# Fitting a minibinder to the loops of a transferase

The target is a transferase from Actinomycetes, or possibly one domain of it. Its site is built from loops that mix greasy, polar and charged side chains. The chemical problem is to cover the nonpolar patches without burying polar groups that have no partner. All structures and outcomes here are predictions from a structural model: plausible, but untested by experiment.

Target sequence: MEENVIVGKPELGYAVGRTYGGFGARTRLGANTTLRAGAIVYAGCEIGANTAIGHHSLVRSHVRIGDDCILGHFLVIERECRIGHRVRLSPHSHITSATVIGDDVFLGAGIRTVNDKHLIWRDPNREPDLLPPRFEPGAKVGSGSTILSGVSIGEHALVGAGSVVTRDIPGGATAYGVPAHVRPQQDET

Starting binder, a 65-residue helical protein: HKSFEELSREEQRREFDRALRRMLRQGKAEGAPPFVVLRVMEAMAEEYGQELDDEQFEAFLALQQ

This is the structural model for those sequences.
Amino acid sequence: MEENVIVGKPELGYAVGRTYGGFGARTRLGANTTLRAGAIVYAGCEIGANTAIGHHSLVRSHVRIGDDCILGHFLVIERECRIGHRVRLSPHSHITSATVIGDDVFLGAGIRTVNDKHLIWRDPNREPDLLPPRFEPGAKVGSGSTILSGVSIGEHALVGAGSVVTRDIPGGATAYGVPAHVRPQQDET
Amino acid sequence: HKSFEELSREEQRREFDRALRRMLRQGKAEGAPPFVVLRVMEAMAEEYGQELDDEQFEAFLALQQ
């Protein structure tokens, strides 16, 4: 581990509840996994083997990351995300809570997702209604794209750079634009 | 040498500010998006037991020009 790497950080830190487990018992890192300088990994995470996480990346609590992933620097991966195997996340992305990223997904730089359908800030009288996006296996999303709450990017779909995706993208489809439009596949059929 | 928790509040604040400014410079150098940098700032403040005030936000803004 490089300088200033934090592993197993408890959420909120205080003794409220006093029930969190030990750091090492609640976050596991697989063989040959590398965390670069300034990376912070919270408690309750499972990170597979041969995975790399770039400098100053943040992995919040209860995130699962598979084997053979290349996760860039200055990433923010919020709580409870599930990330498969052989995933590549380019630098500078913000992945909101509970997002699911399937195997073999490629996300370009500066991707942001949205999971709060109603934009409810931490209102103590109301639970957030999270609707995370999903990236199905093999999907590829170009740099600078925004993926709105509830959107599914289908298996092996391709999203052009700089897109704002407001609706599901079918598997194998190509989409781009603001808002993104699915381009017809095989117009001659 | 003292652990971070054994430092005085003033020493802790100084260590936090130093680490934060280093991160901010690195983020600027590589073009990290402001919203990502702000999220990292928030996580660092939580880890160090510190609050973000005008001084830290001004340091952030000064590097975004």

Each mutant carries replacements in the binder and is compared with the template, the best design so far.

## Mutant 1

Problem: Were the binder to carry E to N at position 30 and P to Y at position 33, how would it fare?

Solution: Likely worse than the template, which stays. Binder E30, on helix 1, hydrogen-bonds to target H55, H73 and H92, while loop residue P33 rests on that same H92. The mutant cannot be placed reliably, so lost hydrogen bonds and crowding by tyrosine are only possible explanations.

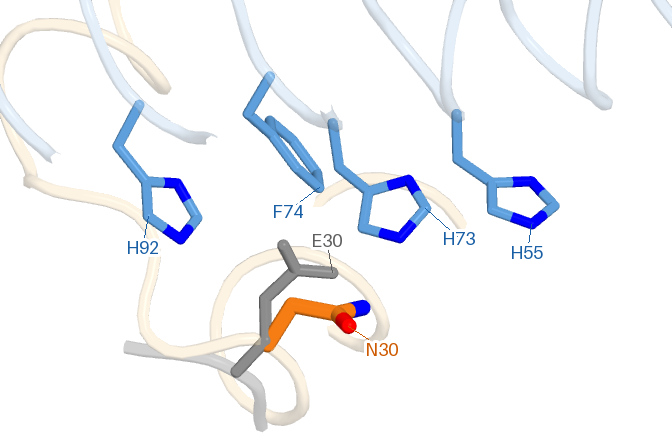
E to N at position 30 near target H55, H73, F74 and H92, with the old side chain gray, the new one orange and target residues blue. These views use one predicted model apiece and draw its polar contacts as dashes; the text counts only contacts that most of the models share.

## Mutant 2

Problem: How does the mutant with F to H at position 35 and V to I at position 40 compare with the template?

Solution: It is predicted to fare better and becomes the template. Both positions lie on helix 2. Binder F35 lies against target H94 and R112, whereas histidine keeps the R112 contact and adds a hydrogen bond to it. Binder V40 only grazes target H56 and F74, but the larger isoleucine packs against F74 and V76. Binder Q26 also moves from target H55 to F74. Fuller nonpolar packing, the new bond, or both may explain the gain.

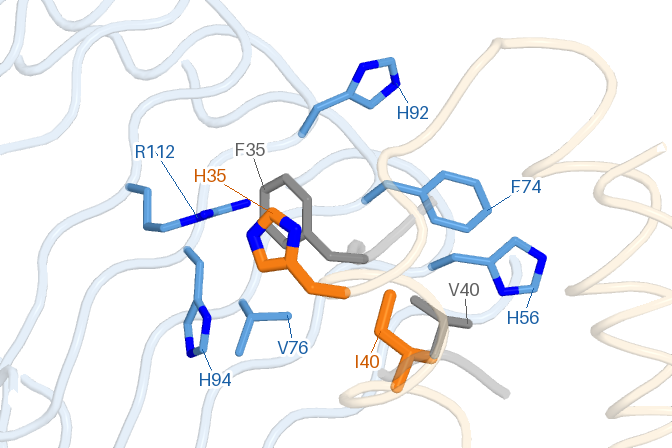
F to H at position 35 and V to I at position 40, with target F74, V76, H94 and R112.

## Mutant 3

Problem: Are A to V at position 32 and I to M at position 40 good or bad news for binding?

Solution: Very bad news, by prediction, and the template stays. Binder A32, in the loop, and binder I40 both touch target F74. No dependable pose emerges for the mutant. Valine may be too wide, or flexible methionine may fit less snugly than isoleucine.

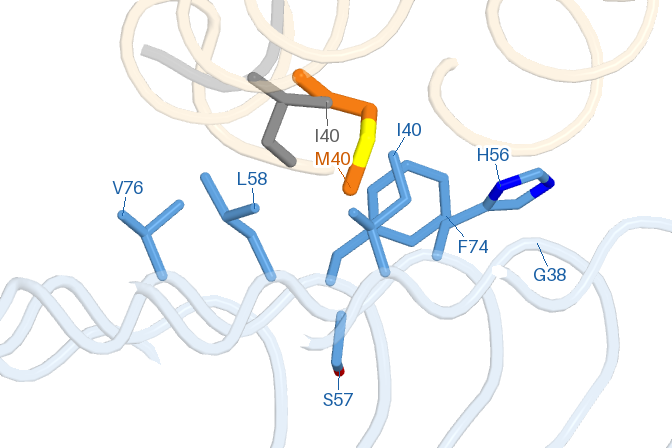
I to M at position 40, with target H56, L58, F74 and V76.

## Mutant 4

Problem: Rate G to L at position 27 with A to F at position 43 as positive, negative or null for affinity.

Solution: Strongly negative, most likely, so neither is kept. Binder G27, on helix 1, just brushes target F74. Binder A43, on helix 2, sits against target L58 and hydrogen-bonds through its backbone to target Y42. The mutant's placement is uncertain, but both replacements add bulk where the helices probably need a close approach.

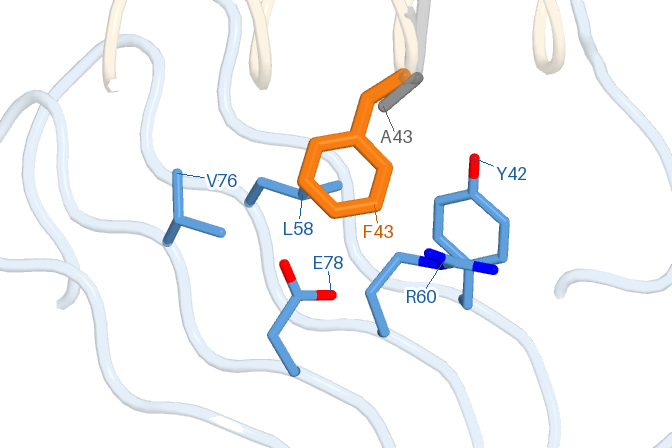
A to F at position 43, laid onto the template's pose, with target Y42, L58 and R60.

## Mutant 5

Problem: What effect do E to A at position 5 and H to K at position 35 have on affinity?

Solution: No discernible effect is predicted, and the template stays. Binder position 5, in a loop, makes no lasting contact either way. Lysine gives up histidine's contacts with target R112 and only skims target H94. Binder Q26 and E30 gain packing on target H55 and H92, respectively, which may compensate. The R112 hydrogen bond seems dispensable.

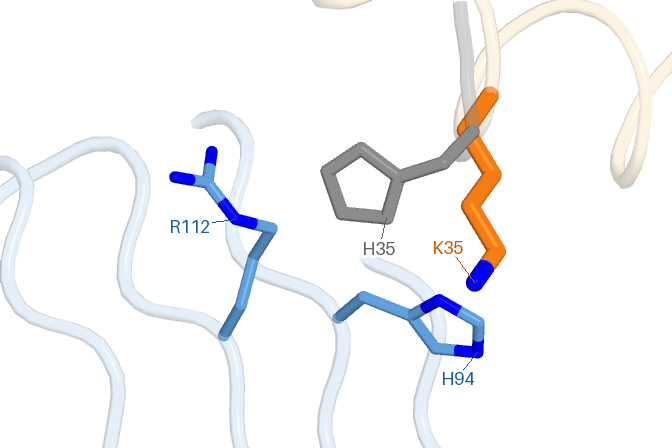
H to K at position 35, with target H94 and R112.

## Mutant 6

Problem: Do M to S at position 23 and E to D at position 30 tighten or loosen the binder's hold?

Solution: The predicted hold is greatly reduced, and both are discarded. Binder M23, on helix 1, covers target H56 and F74, which small, polar serine probably cannot do. Aspartate keeps the charge of binder E30 but may meet the target's histidines at a poorer angle. Without a trustworthy pose, both ideas remain guesses.

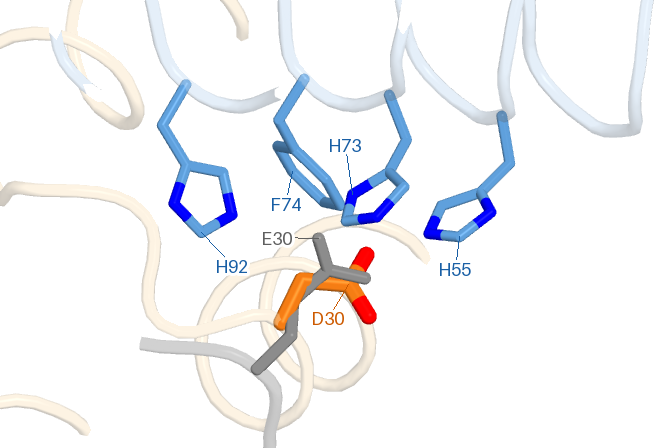
E to D at position 30, laid onto the template's pose, with target H55, H73, F74 and H92.

## Mutant 7

Problem: Were the binder to carry F to Y at position 4 and E to V at position 47, how would it fare?

Solution: Likely far better, and this mutant becomes the template. Binder position 4, in a loop, has no steady contact before or after. On helix 2, binder E47 hardly reaches target I40 and Y42. Valine packs against both, plus target I6 and K9, and its backbone hydrogen-bonds to target Y14.

The pose shifts, adding a salt bridge from binder R22 to target E3 and a hydrogen bond from binder Y48 to target N4. A compact hydrocarbon plausibly suits this largely nonpolar patch better than a carboxylate, though the tyrosine at position 4 may also contribute.

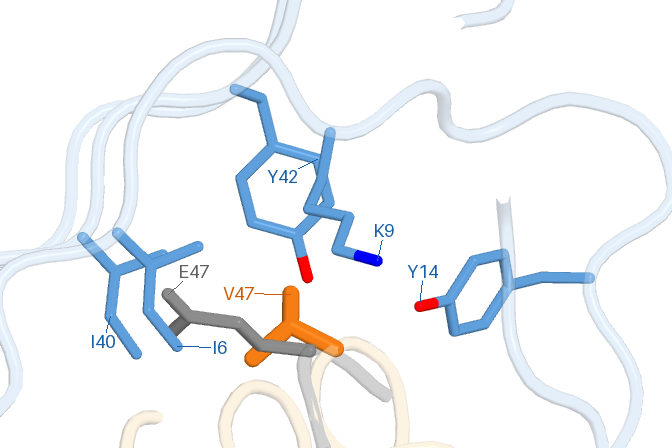
E to V at position 47, with the old binder laid onto the new pose beside target I6, K9, Y14, I40 and Y42.

## Mutant 8

Problem: How does the mutant with E to L at position 15 and V to E at position 47 compare with the template?

Solution: It is predicted to fare far worse and is set aside. Binder position 15, on helix 1, loses a faint contact with target N4. The restored glutamate at 47 only grazes target I40. Binder R22 and Y48 lose their new bonds, and binder E46 stops packing on target Y42. This supports valine's importance, although the accompanying leucine prevents a clean test.

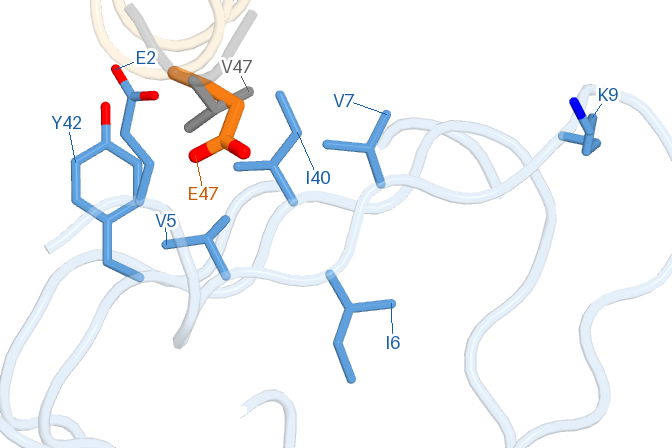
V to E at position 47, with target I6, K9, I40 and Y42.

## Mutant 9

Problem: Are Q to E at position 26 and H to Y at position 35 good or bad news for binding?

Solution: Very bad news, the model suggests, so the template stands. Binder Q26, on helix 1, leans on target F74, and binder H35 now lies against target H94 and R112. The mutant has no convincing pose. A charge beside the F74 ring may be costly. Size alone hardly explains trouble at 35, where the starting phenylalanine fits.

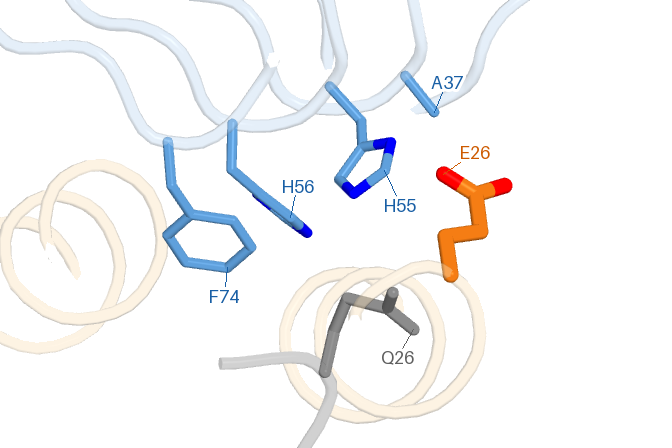
Q to E at position 26, laid onto the template's pose, with target H55, H56 and F74.

## Mutant 10

Problem: Rate G to A at position 27 with V to I at position 36 as positive, negative or null for affinity.

Solution: Strongly negative, most likely, and neither carries forward. Binder G27 lightly touches target F74, and binder V36, on helix 2, packs against it. Each replacement adds just one carbon, yet the model cannot settle on a pose. Space around this ring is probably tight.

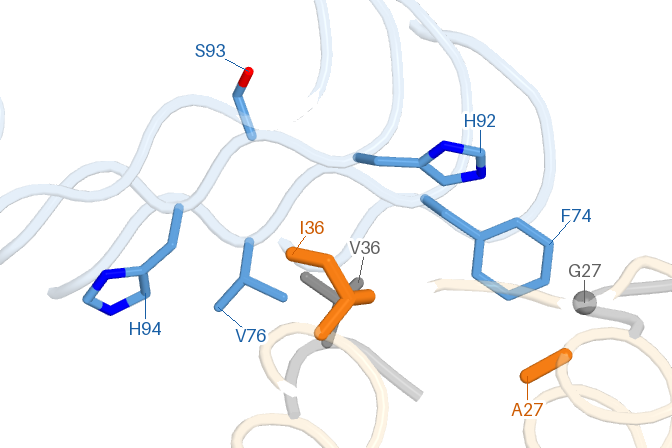
V to I at position 36 and G to A at position 27, with target F74, V76 and H92.

## Mutant 11

Problem: What effect do E to S at position 30 and Q to L at position 64 have on affinity?

Solution: Predicted affinity is about unchanged, and the template stays. Of the three target histidines bonded to binder E30, serine keeps only H92, using both side chain and backbone. Binder position 64, on helix 3, stays clear of the target, and binder Y48 loses its bond to target N4. Neither charge nor length appears essential at 30, so neither alone explains the asparagine and aspartate mutants.

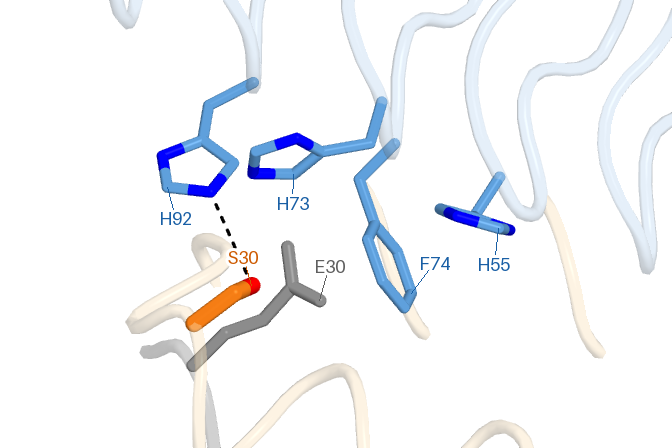
E to S at position 30, with target H55, H73, F74 and H92.

## Mutant 12

Problem: Do A to Y at position 32 and P to L at position 33 tighten or loosen the binder's hold?

Solution: The modelled hold is much looser, and both are dropped. Position 32 trades its packing on target F74 for a glancing contact with target H92, while position 33 moves from H92 to target G110. Binder E30 loses its bonds to target H73 and H92. The bulkier loop, deprived of proline's stiffness, probably seats differently.

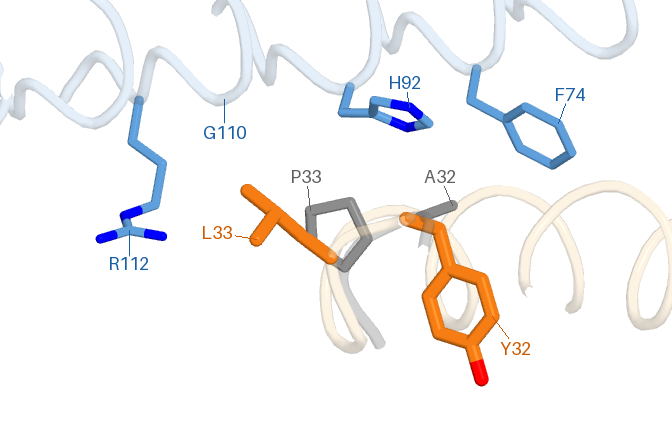
P to L at position 33 and A to Y at position 32, with target F74, H92 and G110.

## Mutant 13

Problem: Were the binder to carry R to N at position 9 and E to R at position 46, how would it fare?

Solution: Likely far worse, leaving the template in place. Binder R9, on helix 1, has no steady target contact. Binder E46, on helix 2, packs against target Y42 and hydrogen-bonds to it. Arginine reverses the charge and cannot accept a hydrogen bond as a carboxylate does. That may matter, but the mutant's pose is too uncertain to tell.

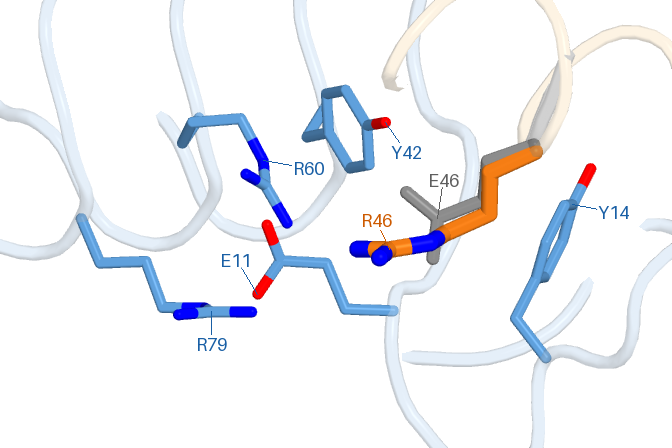
E to R at position 46, laid onto the template's pose, with target Y14, Y42 and R60.

## Mutant 14

Problem: How does the mutant with Q to D at position 26 and R to P at position 39 compare with the template?

Solution: It is expected to fare far worse and is not kept. Position 26 loses its contact with target F74. Binder R39, on helix 2, stretches across target L58, R60 and V76 and forms a salt bridge with target E78, despite the like charge of R60. Proline makes none of these contacts and may distort the helix. The pose shifts, leaving proline against target A161, while binder E30 loses target H73 and binder E46 stops packing on target Y42.

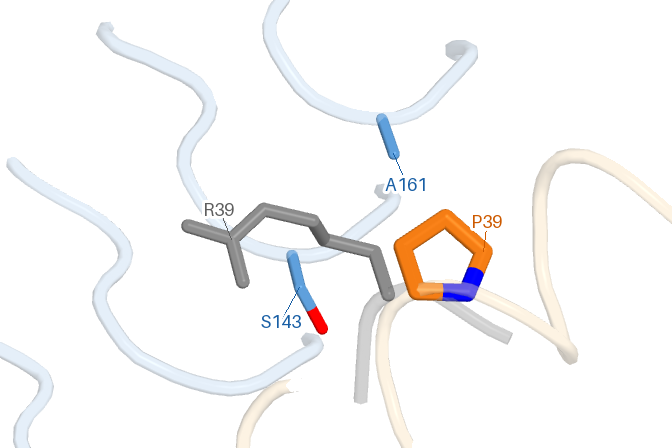
R to P at position 39, with the old binder laid onto the new pose beside target S143 and A161.

## Mutant 15

Problem: Are V to T at position 36 and V to Q at position 47 good or bad news for binding?

Solution: Bad news, as computed, so the template stays. Threonine at 36 contacts target V76 instead of F74. Glutamine at 47 keeps target I40 and Y42 but loses I6, K9 and the backbone bond to Y14. Binder Y48 also lets go of target N4. Both replacements add polarity where hydrocarbon seems to fit better.

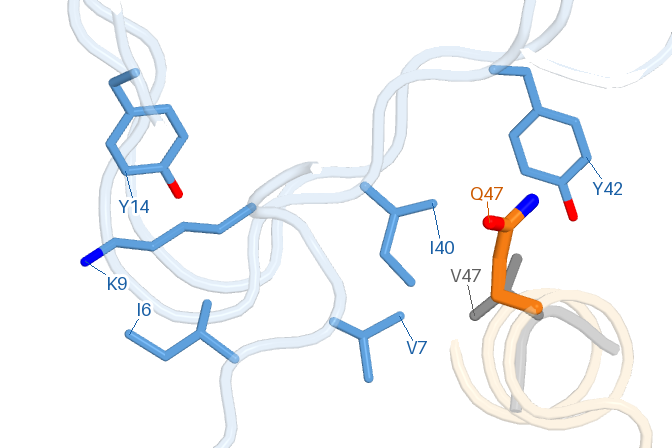
V to Q at position 47, with target I6, K9, Y14, I40 and Y42.

## What this target wants

The best design is mutant 7, predicted to be far better than the start and to have a confidently modelled interface. It carries F to Y at position 4, F to H at position 35, V to I at position 40 and E to V at position 47.

Final sequence: HKSYEELSREEQRREFDRALRRMLRQGKAEGAPPHVVLRIMEAMAEVYGQELDDEQFEAFLALQQ

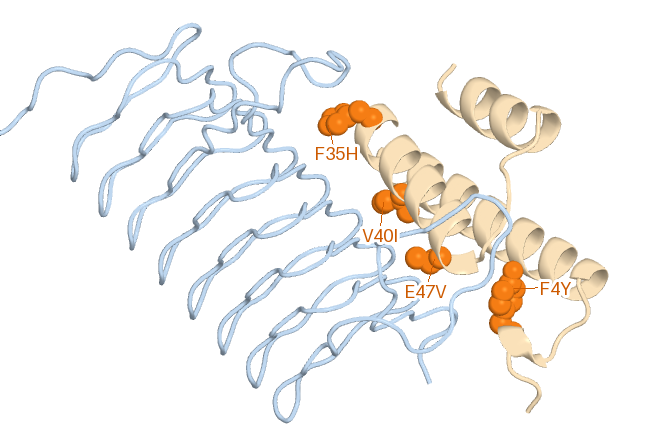
The whole final complex, with the target pale blue, the binder pale orange and side chains that differ from the start as orange spheres.

The predictions favor a close, uncharged lining for target F74, supplied by binder M23, Q26, A32, V36 and I40, with G27 leaving room. They also favor compact, nonpolar valine at binder position 47, against target I6, K9, I40 and Y42, and small A43 against target L58.

Polar partners complete the modelled interface: binder R39 with target E78, binder R22 with target E3, binder E46 with target Y42, and binder Y48 with target N4. Facing the target's histidines, binder position 30 accepts glutamate or serine, and position 35 histidine or lysine.

Because replacements come in pairs, single-position lessons are inferences. With that caution, the predictions argue against extra bulk at binder positions 27, 32, 33, 36 and 43, acids at 26, proline at 39, arginine at 46, and polar side chains at 23, 36 and 47.